# Editing a nanobody against an immunity protein 35 domain

We began with a 112-residue nanobody docked against an immunity protein 35 domain-containing protein from Bacteroidota.

The target: MITVEQARDIALAELARALPKYDFVLLDDETVTMPYGWIFWYNTRKYLETGDIMASTPGNAPFVVERSDGRIHYLPTGVPFPEALRKVERIIEAR

The starting nanobody: EVQLVESGGGLVQAGGSLRLSCVASGITLSKTGLAWYRQPPGNERDWVATIIGKRKFYADSVKGRFTVSRDNAKNTLYLQMNSLEPEDTATYYCWDYEGRIWGQGTLVTVSS

Every structure and binding change here was computed, and none was observed in an experiment. Numbering runs sequentially along each chain, not by an antibody scheme.

The nanobody's CDR2 lay across the target's Val32, Trp41 and Phe81, with Lys54 against the target's Asp29 and Arg55 salt-bridged to its Glu30. Thr32 of CDR1 also met target Val32, and framework Trp47 rested on target Pro80 and Pro82. From CDR3, Tyr97 reached target Leu85 and Arg100 paired with target Glu93. Each mutant was built by editing the running best, initially this nanobody.

## Asparagine in place of Lys31, arginine in place of Gly99

Neither Lys31 in CDR1 nor Gly99 in CDR3 had a steady target contact. Here's what these edits did to the binder: they raised its predicted affinity, making this the running best.

The new residues made no lasting contact either, but Glu98 now met target Thr33 and Arg100 met target Pro35. The benefit may have been indirect, through loop positioning, and couldn't be assigned to either edit.

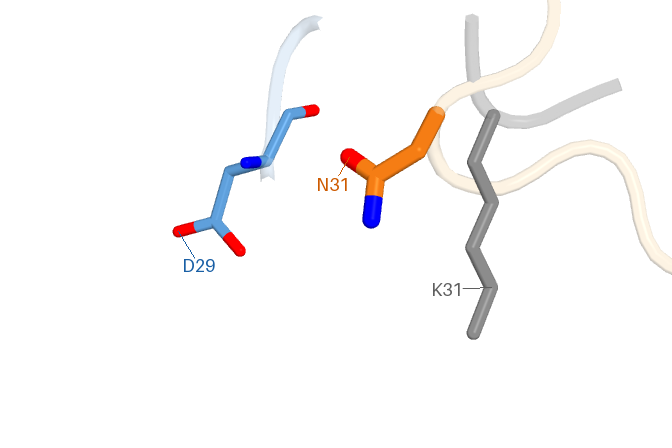
Asparagine in place of Lys31 near target Asp29, with the old binder laid onto the new pose, the old side chain gray, the new one orange and target residues blue. Only one of the repeated predictions is pictured each time, with dashes for its possible hydrogen bonds; some don't hold up in repeat predictions, and the text doesn't count them.

## Tryptophan in place of Tyr97, asparagine in place of Arg100

In CDR3, Tyr97 lay against target Met34 and Leu85, and Arg100 against target Pro35. With these edits, the binder's modelled hold on the target loosened sharply.

No reliable pose emerged. Tryptophan may have been too bulky, or asparagine too short.

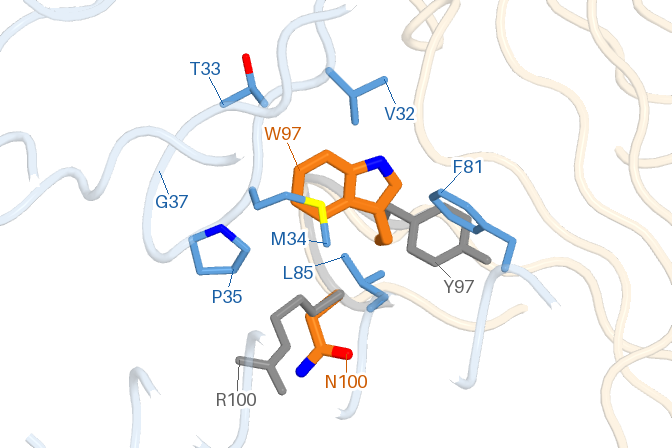
Tryptophan at 97 and asparagine at 100, overlaid on the earlier pose near target Met34, Pro35 and Leu85.

## Leucine in place of Glu98

Glu98, in CDR3, touched target Thr33. With leucine there, the binder was predicted to bind about as tightly, so the edit wasn't kept.

Leucine spread across target Thr33, Met34 and Pro35, and Lys54 picked up target Glu30. A greasy side chain seemed to fit this largely nonpolar stretch, but the added contacts brought no clear gain.

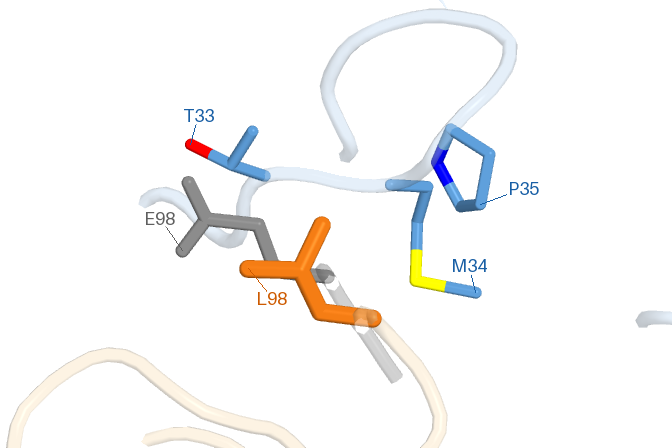
Leucine in place of Glu98, beside target Thr33, Met34 and Pro35.

## Alanine in place of Gly33

Gly33, in CDR1, only grazed target Val32. When this edit was modelled, it came out level with the running best and was set aside.

Alanine grazed the same valine, so its methyl group apparently added little.

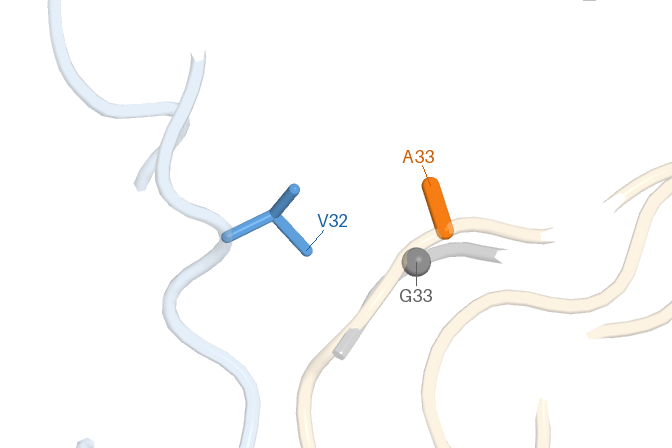
Alanine in place of Gly33, near target Val32.

## Phenylalanine in place of Glu98

Glu98 still rested on target Thr33. Swapping in phenylalanine left the nanobody a stronger predicted binder, and the new running best.

The ring covered target Thr33, Met34 and Pro35, as leucine had, though perhaps more fully. Lys54 formed a salt bridge with target Asp29, and Arg100 one with target Glu93, while Tyr97 left target Met34 and Arg100 left target Pro35. That resettling may have contributed too.

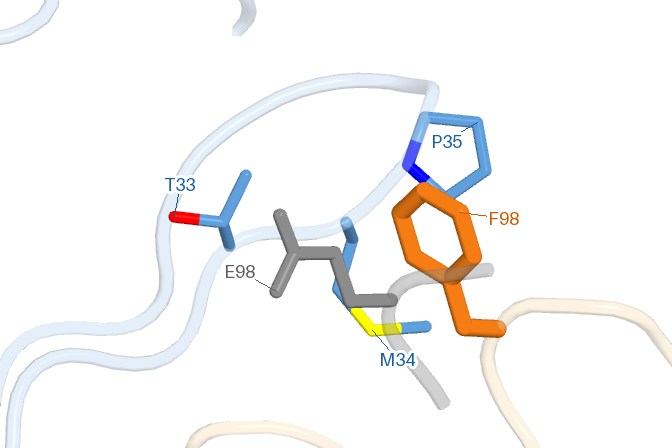
Phenylalanine in place of Glu98, beside target Thr33, Met34 and Pro35.

## Isoleucine in place of Thr50, tyrosine in place of Phe98

Thr50, in CDR2, touched target Phe81, and Phe98 covered the target's Thr33 to Pro35 stretch. These edits kept predicted affinity about the same and weren't retained.

Isoleucine met target Pro82 instead, and Ile52 lost target Trp41. Tyrosine kept phenylalanine's contacts, suggesting room for a hydroxyl.

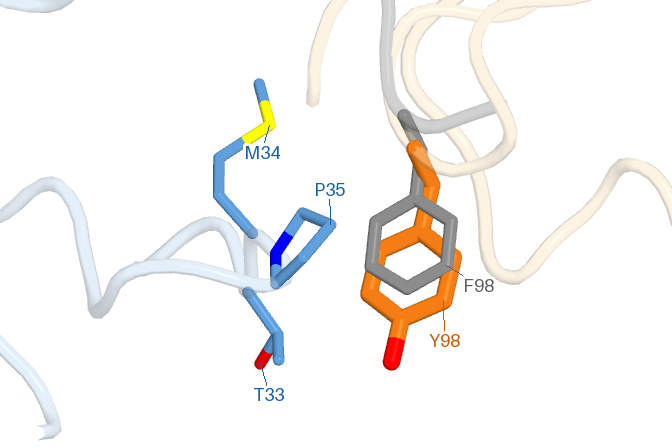
Tyrosine in place of Phe98, beside target Thr33, Met34 and Pro35.

## Alanine in place of Gly33, proline in place of Ile52

Gly33 now had no steady contact, while Ile52 in CDR2 sat against target Val32, Trp41 and Phe81. With these edits, the computed hold was essentially unchanged, and the running best stood.

Alanine brushed target Val32, and proline gave up that valine but kept both aromatic rings. Asn31 gained a backbone-to-backbone hydrogen bond with target Thr33, and Tyr97 regained target Met34. Gains and losses may have cancelled.

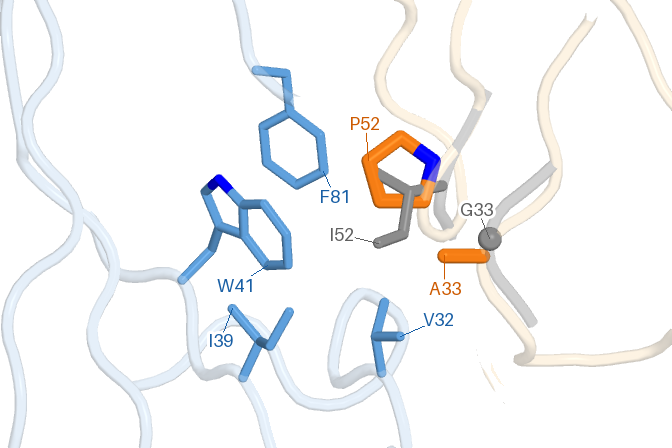
Proline at 52 and alanine at 33, with target Val32, Ile39, Trp41 and Phe81.

## Alanine in place of Gly33, with Phe98 present

This mutant changed only Gly33, which had no lasting hold on the target. With alanine, the modelled binder appeared to bind less tightly, and the edit was dropped.

Alanine made no steady contact either, leaving the loss unexplained. The comparison did suggest that proline had offset a cost in the previous mutant.

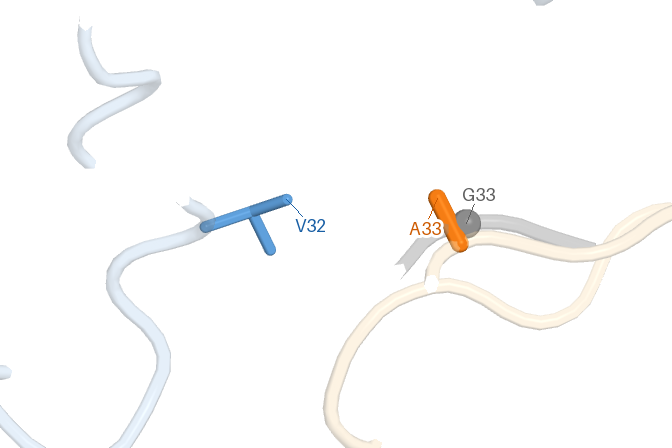
Alanine in place of Gly33, shown with target Val32.

## Glycine in place of Arg55, leucine in place of Phe98

Arg55 paired with target Glu30 and leaned on target Trp41, while Phe98 lay along target Thr33 to Pro35. In the prediction, this mutant came out far behind the running best.

It had no dependable pose. Leucine had been tolerated before, so suspicion fell on glycine, which removed both the charge and the long side chain.

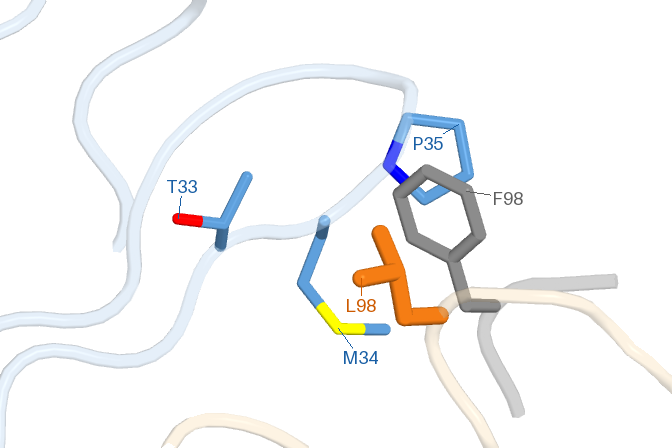
Leucine in place of Phe98, with target Thr33, Met34 and Pro35.

## Valine in place of Thr32, alanine in place of Gly33, leucine in place of Phe98

The binder's Thr32 and Gly33 had no steady partners by now, and Phe98 covered target Thr33 to Pro35. Swapping in these residues left a weaker predicted binder.

Valine found no partner, alanine skimmed target Val32, and leucine kept the ring's contacts. Tyr97 gained target Met34, but Arg100 lost its bridge to target Glu93. Alanine alone had been costly in this background and might have been again.

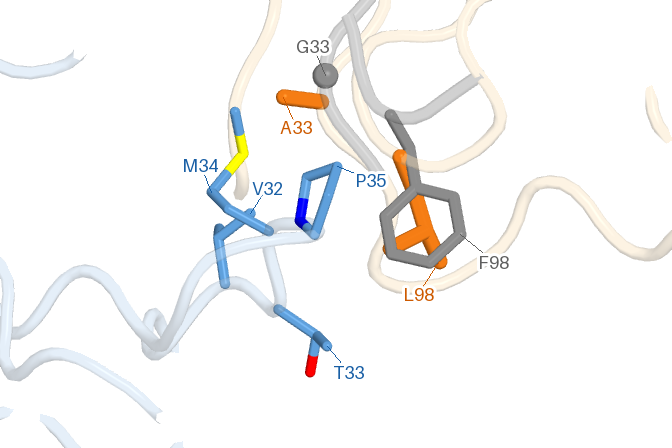
Leucine at 98 and alanine at 33, with target Val32, Thr33, Met34 and Pro35.

## Glycine in place of Arg55, tyrosine in place of Phe98

Arg55 held target Glu30 and Trp41, and Phe98 held target Thr33 to Pro35. These edits lowered predicted affinity steeply.

Again, no trustworthy pose appeared. Glycine at 55 had now accompanied two otherwise tolerated residues at 98, which strengthened the inference that the arginine mattered.

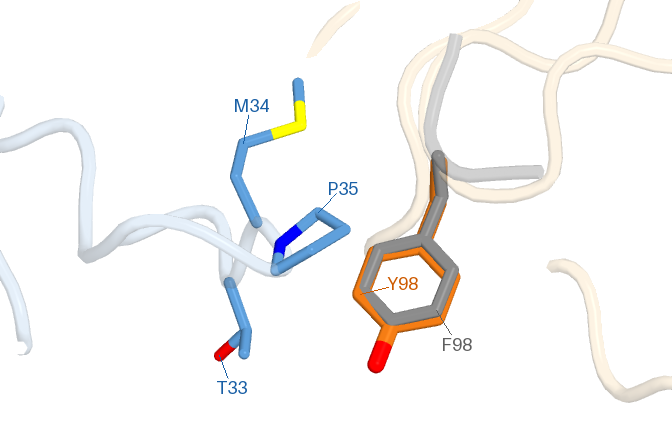
Tyrosine in place of Phe98, with target Thr33, Met34 and Pro35.

## Threonine in place of Phe57, tyrosine in place of Phe98

Phe57, in CDR2, pressed against target Phe81, and Phe98 against target Thr33 to Pro35. With these edits, the modelled hold loosened greatly.

Tyrosine preserved the contacts at 98, but threonine scarcely reached target Phe81. The likely cost was the lost ring-against-ring packing, which a small polar side chain couldn't supply.

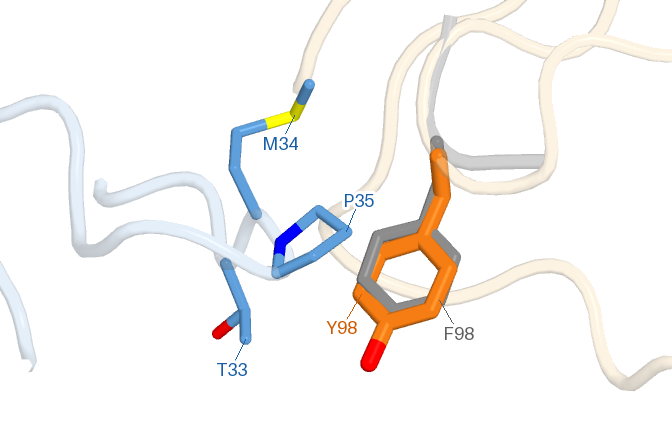
Tyrosine in place of Phe98, alongside target Thr33, Met34 and Pro35.

## Tyrosine in place of Asn31, proline in place of Arg55

Asn31 lightly touched target Thr31 and Val32, and Arg55 engaged target Glu30 and Trp41. With these edits, the binder was predicted to bind much less tightly.

Tyrosine only brushed target Val32 and Thr33, and Tyr97 gained target Met34. Proline still touched target Glu30 and Trp41 but couldn't form a salt bridge, and Lys54 lost its bridge to target Asp29. Touching this acidic patch without pairing its charges was probably not enough.

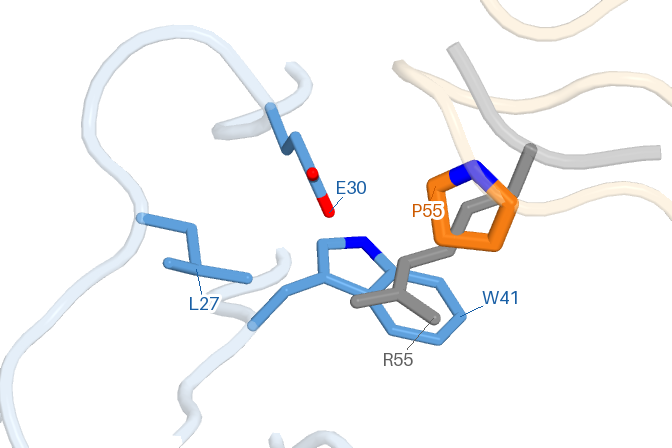
Proline in place of Arg55, with target Leu27, Glu30 and Trp41.

## Glutamine in place of Ile52, glutamate in place of Lys54

Ile52 nestled among target Val32, Trp41 and Phe81, while Lys54 bridged to target Asp29 and touched target Glu30. When modelled, this mutant fell far behind the running best.

No convincing pose was found. Either edit could have been responsible: glutamine brought a polar amide to a hydrophobic patch, and glutamate brought negative charge toward acidic residues.

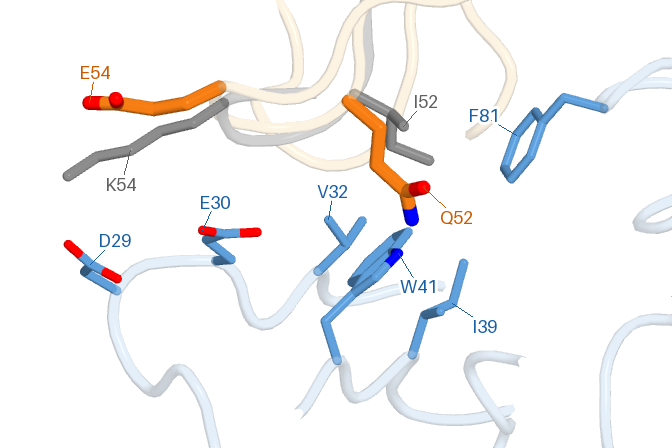
Glutamine at 52 and glutamate at 54, overlaid on the earlier pose near target Asp29, Glu30, Val32, Trp41 and Phe81.

## Valine in place of Thr32, proline in place of Ile52, leucine in place of Phe98

Thr32 had no steady contact, Ile52 met target Val32, Trp41 and Phe81, and Phe98 met target Thr33 to Pro35. Swapping in these residues gave a stronger predicted binder, which became the running best.

The new valine grazed the target's Val32, proline sat on target Trp41 and Phe81, and leucine kept the ring's contacts. Asn31's backbone bond to target Thr33 returned, Tyr97 gained target Met34, and Arg100 traded bridges with target Glu89 and Glu93 for contact with target Pro35.

The same valine and leucine had lost ground when accompanied by alanine at 33 instead of this proline. Since both mutants with proline at 52 showed the backbone bond, its compact ring may have let CDR1 settle closer.

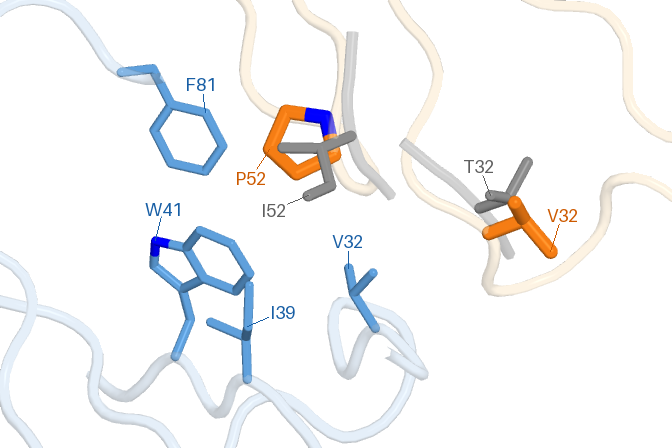
Proline at 52 and valine at 32, with target Val32, Ile39, Trp41 and Phe81.

## Aspartate in place of Asn31, asparagine in place of Pro52, lysine in place of Arg55

Asn31 bonded to target Thr33's backbone, Pro52 rested on target Trp41 and Phe81, and Arg55 held target Glu30 and Trp41. These edits cut predicted affinity drastically.

The mutant had no credible pose. Asparagine was polar against aromatic rings, aspartate added negative charge near an acidic region, and lysine kept the charge but lacked arginine's flat guanidinium group. Any of these might have hurt.

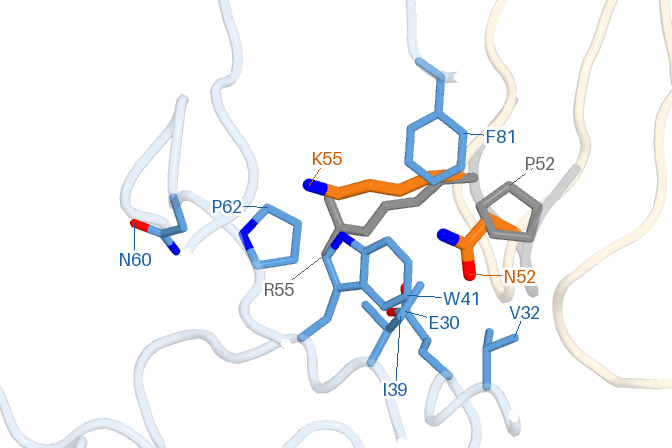
Asparagine at 52 and lysine at 55, overlaid on the earlier pose near target Glu30, Trp41 and Phe81.

## Glutamine in place of Lys54, leucine in place of Tyr97, isoleucine in place of Arg100

Lys54 bridged to target Asp29 and touched target Glu30, Tyr97 lay on target Met34 and Leu85, and Arg100 on target Pro35. With these edits, the computed hold became far looser.

The pose was too uncertain to interpret. The loss of two positive charges and an aromatic ring offered plausible causes that couldn't be separated.

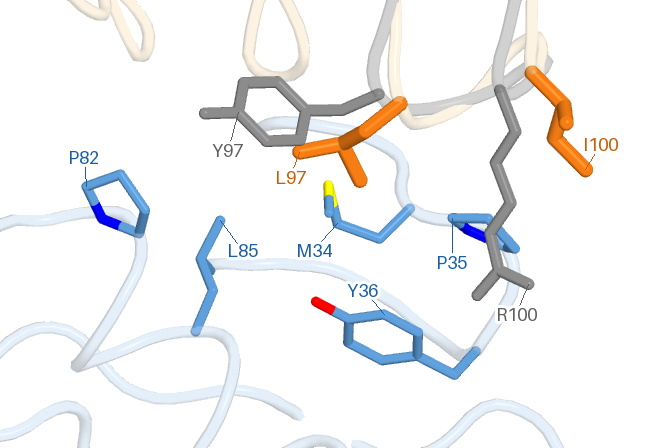
Leucine at 97 and isoleucine at 100, overlaid on the earlier pose near target Met34, Pro35 and Leu85.

## Serine in place of Thr28, alanine in place of Gly33

In CDR1, Thr28 had no steady contact and Gly33 just skimmed target Val32. With these edits, the modelled binder appeared to bind more tightly, and it became the running best.

Serine stayed out of contact, while alanine lightly touched target Val32 and Met34. Alanine alone had earlier been neutral or costly, so perhaps its value depended on its new surroundings, including Pro52. Serine could also have contributed.

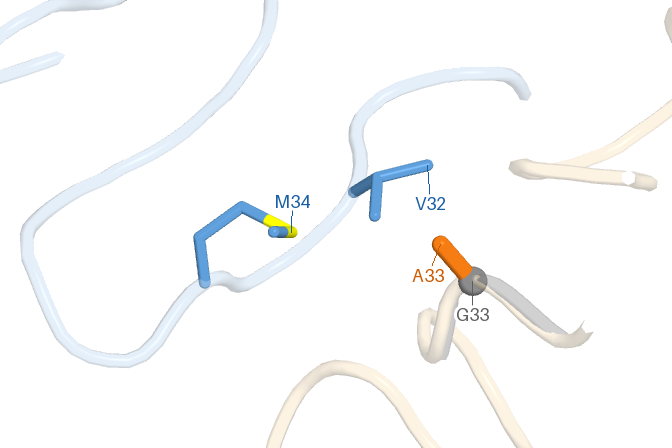
Alanine in place of Gly33, with target Val32 and Met34.

## Leucine in place of Asn31

Asn31 made its backbone hydrogen bond with target Thr33. When leucine was modelled there, it came out behind the running best.

The bond survived, since it needed no side chain, and Lys54 gained packing against target Asp29. The contacts didn't explain the loss, though asparagine may have suited the loop's shape or its exposure to water better.

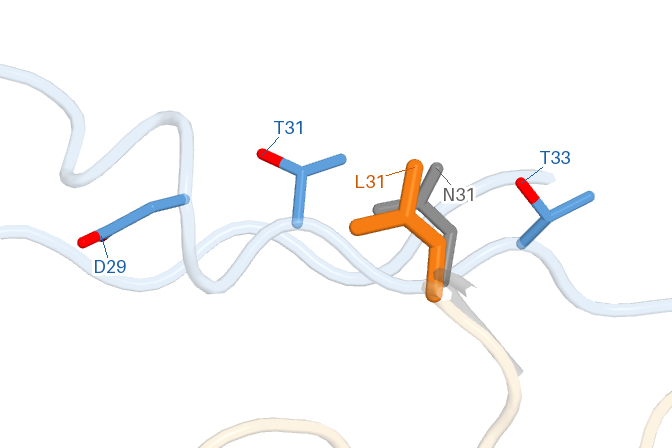
Leucine in place of Asn31, with target Asp29, Thr31 and Thr33.

## The design as a whole

The best design overall carried Ser28, Asn31, Val32, Ala33, Pro52, Leu98 and Arg99. It was predicted to bind far better than the start, with a confidently modelled interface.

Its sequence: EVQLVESGGGLVQAGGSLRLSCVASGISLSNVALAWYRQPPGNERDWVATIPGKRKFYADSVKGRFTVSRDNAKNTLYLQMNSLEPEDTATYYCWDYLRRIWGQGTLVTVSS

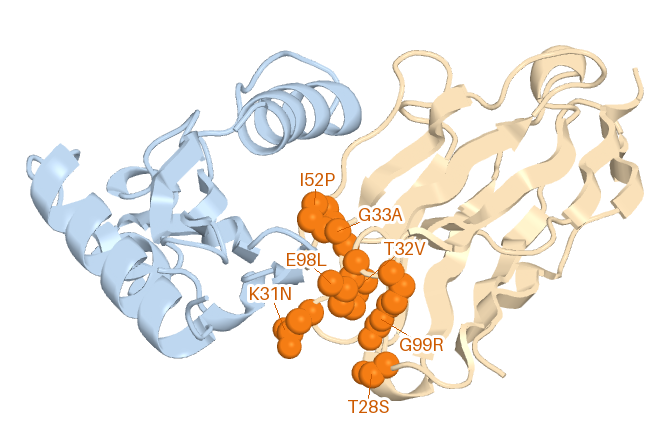
The final complex, with the target pale blue, the binder pale orange and side chains that differ from the start as orange spheres.

## What this target wanted from a binder

The predictions favored a hydrophobic center with positive charge beside it. At the center, the binder's Thr50, Pro52 and aromatic Phe57 surrounded target Phe81, with Pro52 also on target Trp41 and Trp47 on target Pro80 and Pro82. Position 52 suited proline or isoleucine. Alongside, Lys54 and Arg55 paired with target Asp29 and Glu30.

In CDR3, the predictions favored Tyr97 against target Met34 and Leu85, leucine or an aromatic ring at 98 along target Thr33 to Pro35, and Arg100, whose salt bridges proved dispensable, beside target Pro35. In CDR1, they preferred asparagine to leucine at 31, where the backbone bonded to target Thr33, and favored alanine at 33 only in the right company.

The edits to avoid, by these predictions, were polar amides at 52, loss of Lys54 or Arg55, a small residue at 57, and replacing Tyr97 and Arg100 together. Each came bundled with other edits, so those warnings remained inferences.